The target was a DUF6273 domain-containing protein from Bacteroidota, and the sequence used may represent only one domain of it. Its binding site consisted almost entirely of loops, rich in aromatic and positively charged side chains, and the binder was a helical miniprotein of 64 residues. Nothing was measured in the laboratory: the structures were computed, and each effect was judged by how a prediction model rated the interface.

Target sequence: MAKDDIISFGNYRWRMLDIKEGKALVITEDIIALRWYNNAFVEISWAECELRNYLNHEFYNSFNQVEKARIITVINSNPDNPWFKTKGGIDTMDSIFLLSIEEVCRYFGDSKENMLTKGKQKWLIDDENNRERQAKFGSEYHWWRLRSPGYYGRTSASVNANGNVYVRGNGVFGKPKDSGGIRPALWLKLED

Starting binder sequence: MSEQAKKELKQIIDDLNAIIQALDNVPVEEMGDEEKKIFEKEALKIIEVIFEIKYIIDKLLYGD

Folding the sequences together gives this model.
């Protein structure tokens, strides 16, 4: 198996982003649902948001016991926003998570220089890797959430429908259910 | 709330989103360094207020 291969796991198709030491980082190929980052419009980070709770309880428990045994719980760092310095919060133990700004820039082509060069783009990353970052909800490209904070505590970063990394971010909450797309990621135990 | 009132409030949400998009698209490369710094600071304040207005309108449309 190699980076960018598509595998089936549980009821979803997953793209391989990284392979290490008998495990692979995978993300859903498509946006699988639309959800808010948090269930209230407050200052909040990944550690405490409702979306993390959903992914690590209800969504995690939708997998059977054989599948759960292959999902590896990891400690994720949650870096501050690279441009606005909004706090990312404490390290988290996650079985299922969203990518950070740093990770989306690492795994969908290499956009690290554009991430580190504050001021090149006003508040988004727009580069040749946009196409690789695009994802569909049903038949249409749609924006999708990252776990990273946006420009202030009531926002979280995202990837736009055209593939831009929206470092400024979007509000953590909105009604009705017209919420951001989610692309869950996890470390999958590889077996022989 | 009447269906017409809901429609007008939803239009206000759409207009607010359009303002945010317009601010995101203002070309800053033609500004001097000081002008760019001032614009970015004030535009982000405007966007923050727009998020608050959208939240208030969401409460009118859908309740807490």
């Amino acid at each position: 198996m190699a980076k960018d291969d598509i595998i089936s796991f549980g009821n979803y198709r997953w793209r391989m982003l990284d392979i290490k030491e008998g495990k692979a980082l995978v993300i859903t190929e498509d946006i699988i649902a639309l959800r808010w980052y948090n269930n209230a419009f407050v200052e909040i980070s990944w550690a405490e948001c409702e979306l993390r709770n959903y992914l690590n309880h209800e969504f995690y428990n939708s997998f059977n016991q054989v599948e759960k045994a292959r999902i590896i719980t990891v400690i994720n760092s949650n870096p501050d926003n690279p441009w606005f310095k909004t706090k990312g919060g404490i390290d988290t133990m996650d079985s299922i998570f969203l990518l950070s700004i740093e990770e989306v820039c690492r795994y969908f082509g290499d956009s690290k220089e554009n991430m580190l060069t504050k001021g090149k783009q006003k508040w988004l990353i727009d580069d040749e890797n946009n196409r690789e970052r695009q994802a569909k909800f049903g038949s249409e490209y749609h924006w999708w959430r990252l776990r990273s904070p946006g420009y202030y505590g009531r926002t979280s970063a995202s990837v736009n429908a055209n593939g831009n990394v929206y470092v400024r971010g979007n509000g953590v909450f909105g009604k009705p259910k017209d919420s951001g797309g989610i692309r869950p990621a996890l470390w999958l135990k590889l077996e022989d | 709330m009447s269906e017409q009132a809901k429609k007008e409030l939803k239009q206000i949400i759409d207009d607010l989103n359009a303002i945010i998009q317009a601010l995101d698209n203002v070309p800053v490369e033609e500004m001097g360094d000081e002008e760019k710094k001032i614009f970015e600071k004030e535009a982000l304040k405007i966007i923050e207020v727009i998020f608050e207005i959208k939240y208030i309108i969401d409460k009118l449309l859908y309740g807490d």

The starting design, which faced the target mainly with its second helix, served as the initial baseline. The first variant changed binder Leu44 to Asn. This leucine lay against target Phe84, Trp123, Tyr151 and Arg168, and its backbone hydrogen-bonded to Tyr151. The predicted effect was strongly negative, and the model could not place the variant reliably. A small amide was probably a poor substitute for a hydrophobic side chain among three aromatic rings.

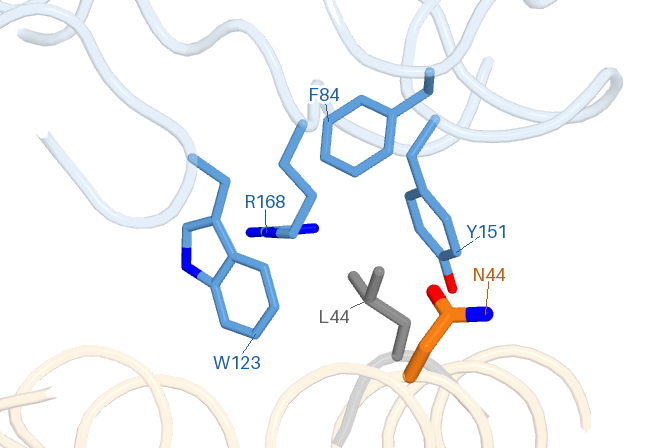
Binder Leu44 to Asn, overlaid on the baseline pose near target Phe84, Trp123, Tyr151 and Arg168, with the old side chain gray, the new one orange and target residues blue. Throughout, dashed lines are the polar contacts of just the one model drawn; the discussion ignores those that don't recur across predictions.

The next variant combined Phe39 to Val, Glu40 to Leu and Phe51 to Met. The original residues touched, respectively, target Lys122, target Trp123, and a target patch of Phe41, Tyr152, Thr155 and Asn170. It came out far behind in the prediction, with no dependable binding mode. Three contact points had been altered at once, so none could be blamed individually.

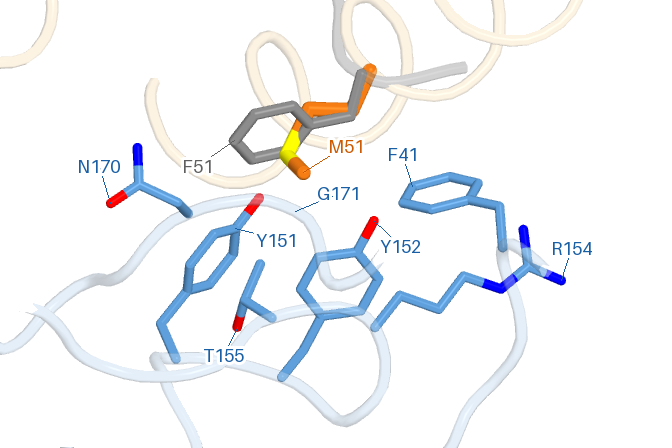
Binder Phe51 to Met, with target Phe41, Tyr152, Thr155 and Asn170 among its surroundings.

Binder Phe51, which rested on that patch, was then changed alone to Leu. This variant was expected to be a stronger binder and became the baseline. Leu51 touched only target Tyr152, so the contacts did not explain the gain; a smaller, still hydrophobic side chain may have let the helix settle more comfortably.

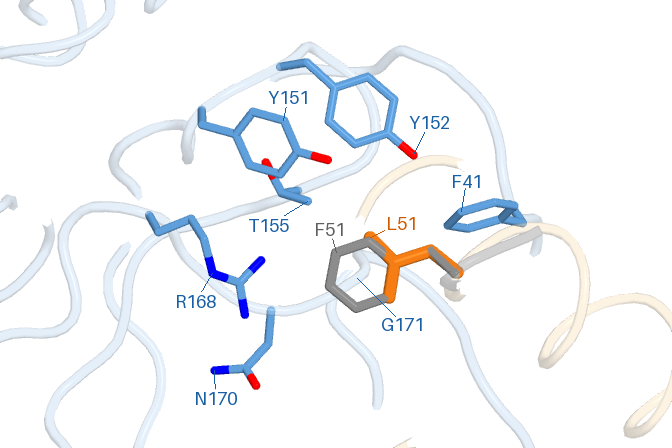
Binder Phe51 to Leu, near target Phe41, Tyr151, Tyr152 and Thr155.

Leu44 to Asn was repeated on the new baseline, where the leucine still met target Phe84, Trp123, Tyr151 and Arg168. The variant fell far behind in the prediction and again lacked a reliable placement. The pocket's apparent preference for leucine thus held with either Phe or Leu at binder position 51.

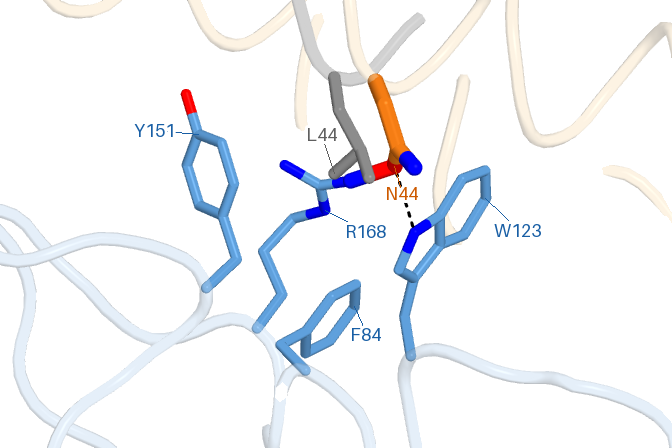
Binder Leu44 to Asn, beside target Phe84, Trp123, Tyr151 and Arg168.

Asp24 to Leu, Phe39 to Tyr and Glu40 to Thr were tried together. Binder Asp24 formed a salt bridge with target Arg168 and contacted target Lys122, Trp123 and Tyr166. Phe39 leaned on target Lys122, while Glu40 paired with target Lys118 and touched Trp123. A much weaker binder was expected, and no trustworthy complex emerged. Removing two acids that complemented the basic site was a plausible cause, although neither was tested alone.

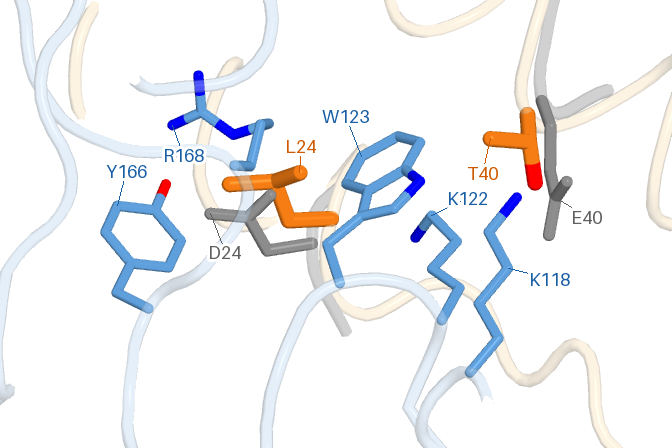
Binder Asp24 to Leu and Glu40 to Thr, overlaid on the baseline pose with target Lys118, Lys122, Trp123, Tyr166 and Arg168.

Another variant changed Glu48 to Asn. The glutamate lay against target Tyr152, and its backbone hydrogen-bonded to target Tyr151. The predicted effect was large and negative, leaving the binder's position uncertain. Asparagine is shorter, uncharged and less favorable in a helix, which may have disturbed both the packing and the backbone geometry.

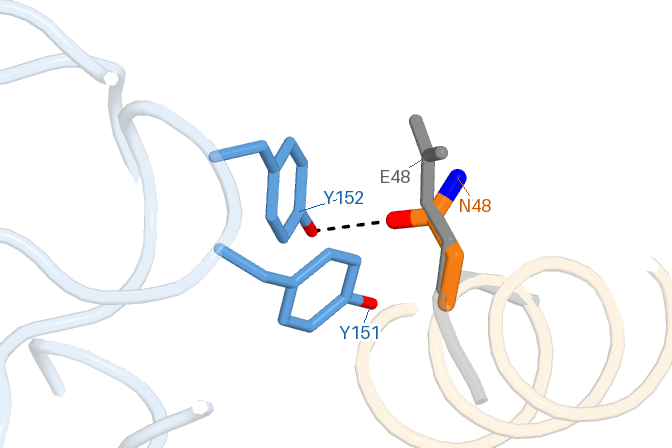
Binder Glu48 to Asn, next to target Tyr151 and Tyr152.

Lys36 to Tyr, Glu52 to Trp and Gly63 to Asp followed as a set. Binder Lys36 had no consistent partner, Glu52 formed a salt bridge with target Arg154, and the Gly63 backbone hydrogen-bonded to target Lys175. The variant came out ahead in the prediction, and all three changes entered the baseline. Tyr36 now met target Lys120, as did binder Val28, Met31 and Asp33. Trp52 covered target Phe41 and Arg154, and Asp63 paired with target Lys175, while binder Asp64 lost its hydrogen bond to that lysine. Aromatic rings sit well against lysine and arginine side chains, which may have helped, but the gain belonged to the set.

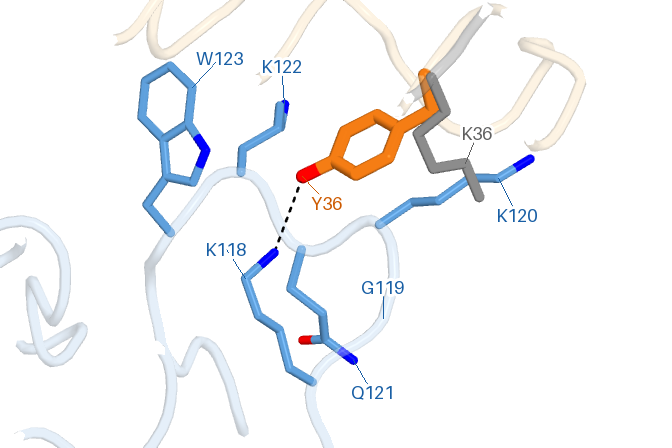
Binder Lys36 to Tyr, beside the target loop from Lys118 to Trp123.

Binder Leu44, still surrounded by target Phe84, Trp123, Tyr151 and Arg168, was next changed to Ile. The result was expected to be a far weaker binder, and the model found no convincing way to dock it. Since isoleucine is equally large and hydrophobic but branches closer to the backbone, the pocket seemed to select for shape as well.

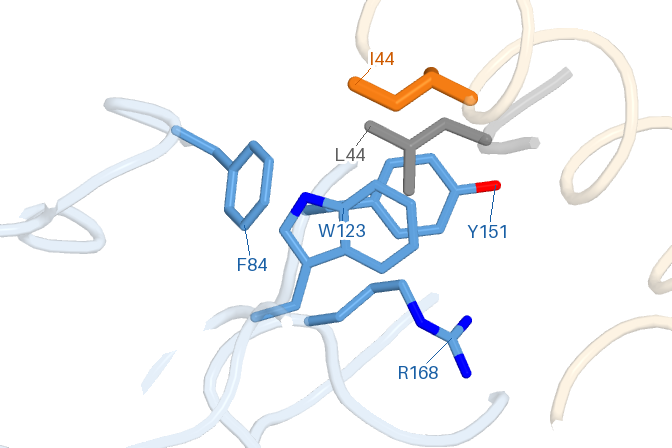
Binder Leu44 to Ile, among target Phe84, Trp123, Tyr151 and Arg168.

The following variant changed Leu51 to His, at a position that by then contacted target Phe41. It came out far behind in the prediction. His51 still touched Phe41, but binder Ile47 lost target Tyr151 and binder Asp63 lost its salt bridge to target Lys175. With leucine favored over both phenylalanine and histidine, a rigid ring seemed to fit poorly, and a polar one especially so.

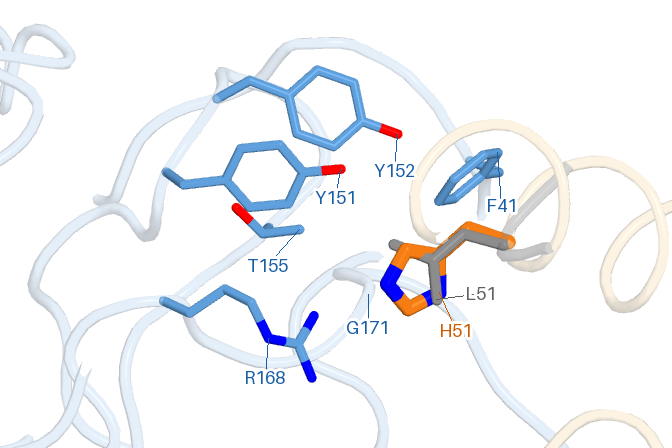
Binder Leu51 to His, near target Phe41, Tyr151 and Tyr152.

Asp58, whose only partner was target Lys175, was changed to Trp. The predicted effect was positive, and the change was carried forward. Trp58 spread across target Phe173, Gly174, Lys175 and Asp178, although the salt bridge from binder Asp63 disappeared. The broad indole ring probably covered loop surface that aspartate could not reach, outweighing the lost charge pairing.

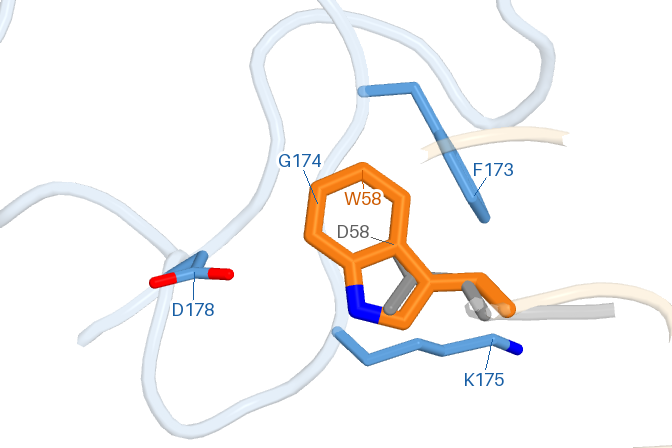
Binder Asp58 to Trp, with target Phe173, Gly174, Lys175 and Asp178.

A further variant joined Glu29 to Arg, Glu48 to Val and Lys54 to Arg. Binder Glu29 and Lys54 only grazed target Lys120 and Asp178, respectively, whereas Glu48 engaged target Tyr151 and Tyr152. A weaker binder was expected. Val48 retained both tyrosines, Arg29 remained marginal and Arg54 had no lasting contact. Binder Asp63 regained its salt bridge, but binder Asp24 no longer lay against target Tyr166, nor Trp58 against target Phe173. Added positive charge may have suited the basic site poorly, though the changes were not separated.

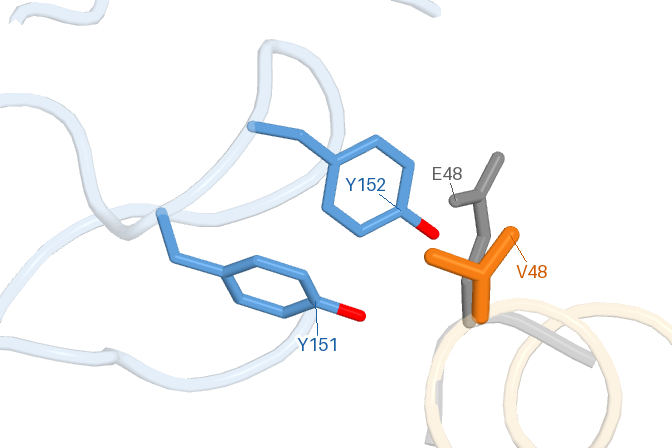
Binder Glu48 to Val, next to target Tyr151 and Tyr152.

Ala43 to Asn, Lys54 to Thr and Tyr62 to Arg were also combined. Ala43 sat against target Trp123, Lys54 brushed target Asp178, and Tyr62 rested on target Lys175. The predicted effect was strongly negative. Asn43 stayed against Trp123, Thr54 found no partner, and Arg62 left Lys175, only skimming target Trp36 and Phe173. Binder Asp24 and Tyr36 also lost contacts. Crowding of the tryptophan by an amide, or repulsion between arginine and lysine, could have contributed.

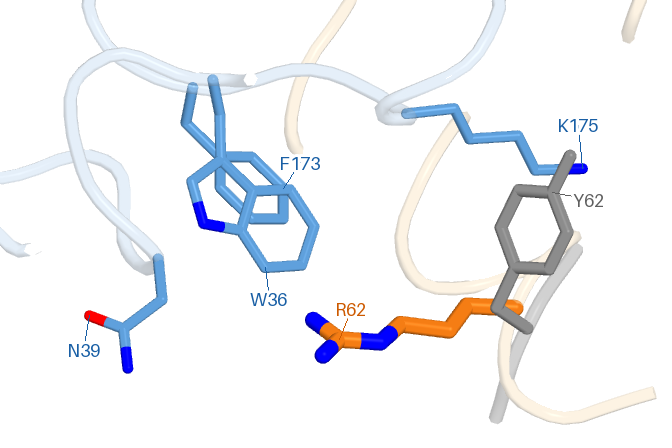
Binder Tyr62 to Arg, with target Trp36, Asn39, Phe173 and Lys175.

Binder Tyr36, which touched target Lys120 and hydrogen-bonded to the backbone of target Gln121, was changed to Leu. The predicted effect was neutral, and the baseline kept its tyrosine. Leu36 made no regular contact, and binder Glu40 lost its hold on target Trp123. These contacts therefore appeared dispensable, suggesting that Tyr36 was not the main source of the earlier gain.

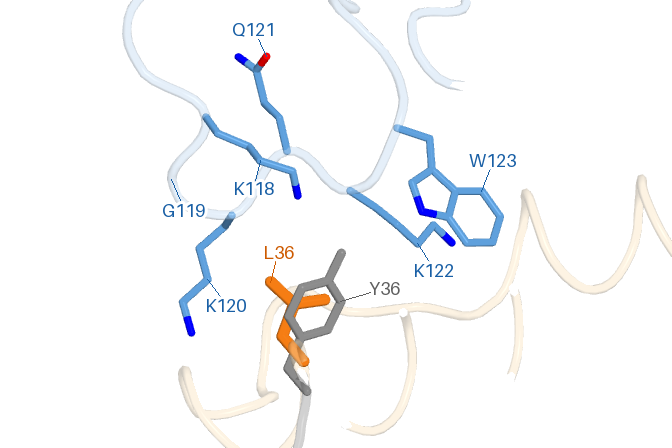
Binder Tyr36 to Leu, beside the target loop containing Lys120 and Gln121.

Asn25 to Lys, Asp33 to Ser and Leu44 to Gln were introduced together. Asn25 had no settled partner, Asp33 was only fleetingly near target Lys120, and Leu44 occupied its aromatic pocket. The variant came out behind in the prediction. Lys25 and Ser33 made no steady contacts, Gln44 kept only target Tyr151, and binder Tyr36 lost its hydrogen bond. Incomplete filling of the pocket was the likeliest reason, in keeping with the other changes at position 44, though it was not isolated here.

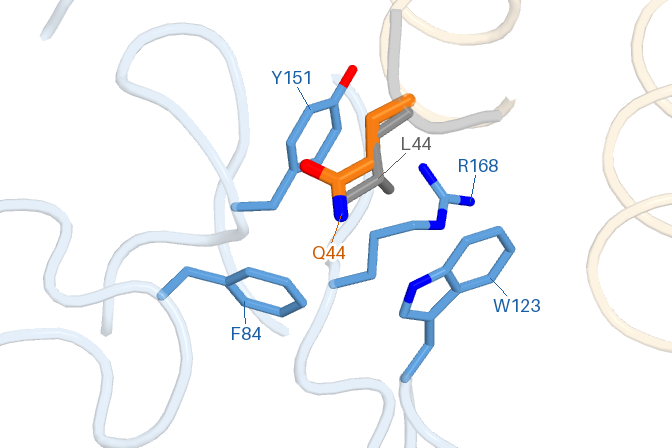
Binder Leu44 to Gln, with target Phe84, Trp123, Tyr151 and Arg168.

In the first helix, Ile13, which scarcely reached target Asp178, was changed to Arg. This variant was expected to be a weaker binder. Arg13 formed no stable pair with the aspartate, while binder Tyr36 lost its hydrogen bond to target Gln121 and binder Leu51 parted from target Phe41. Such distant losses suggested an indirect effect, perhaps on how the binder's helices fitted together.

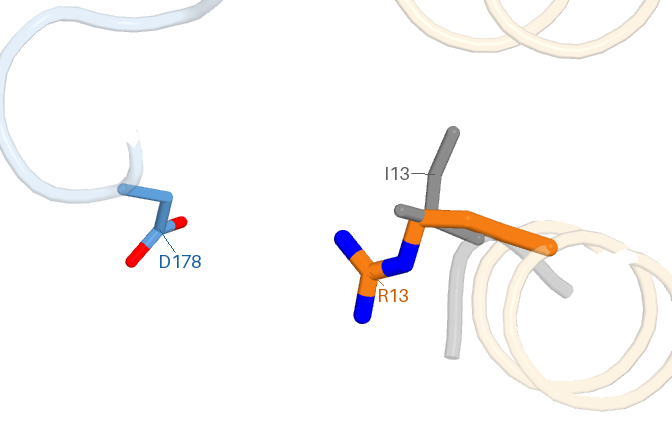
Binder Ile13 to Arg, shown with target Asp178.

The best design overall carried Lys36 to Tyr, Phe51 to Leu, Glu52 to Trp, Asp58 to Trp and Gly63 to Asp. It came out far ahead of the starting design in the prediction, with a confidently modelled interface.

Final binder sequence: MSEQAKKELKQIIDDLNAIIQALDNVPVEEMGDEEYKIFEKEALKIIEVILWIKYIIWKLLYDD

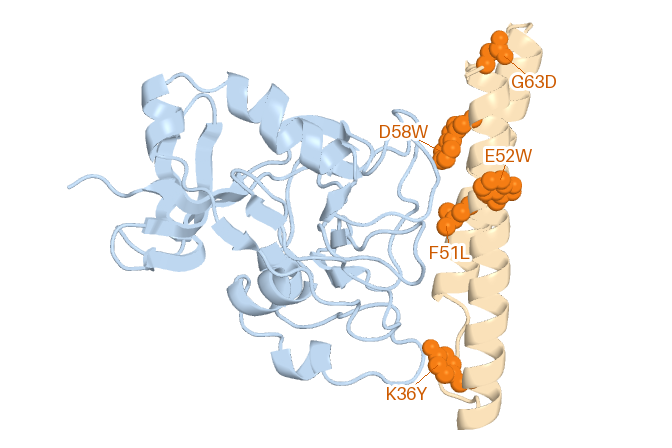
The final complex, with the target pale blue, the binder pale orange and side chains that differ from the start as orange spheres.

Taken together, the predictions favored an interface centered on binder Leu44, in the pocket of target Phe84, Trp123, Tyr151 and Arg168, flanked by binder Ala43 and Ile47. They also favored Glu48 beside target Tyr152, a compact aliphatic residue at position 51, and tryptophan at 58 over the target's Phe173 loop. Less directly, they supported binder aromatics at 52 and 62 and acids at 24 and 40 facing target Arg168 and Lys118, while position 36 accepted either tyrosine or leucine. They argued against amides or isoleucine at 44, asparagine at 48, histidine at 51, arginine at 13 and, more tentatively, extra positive charge on a binder facing this basic site.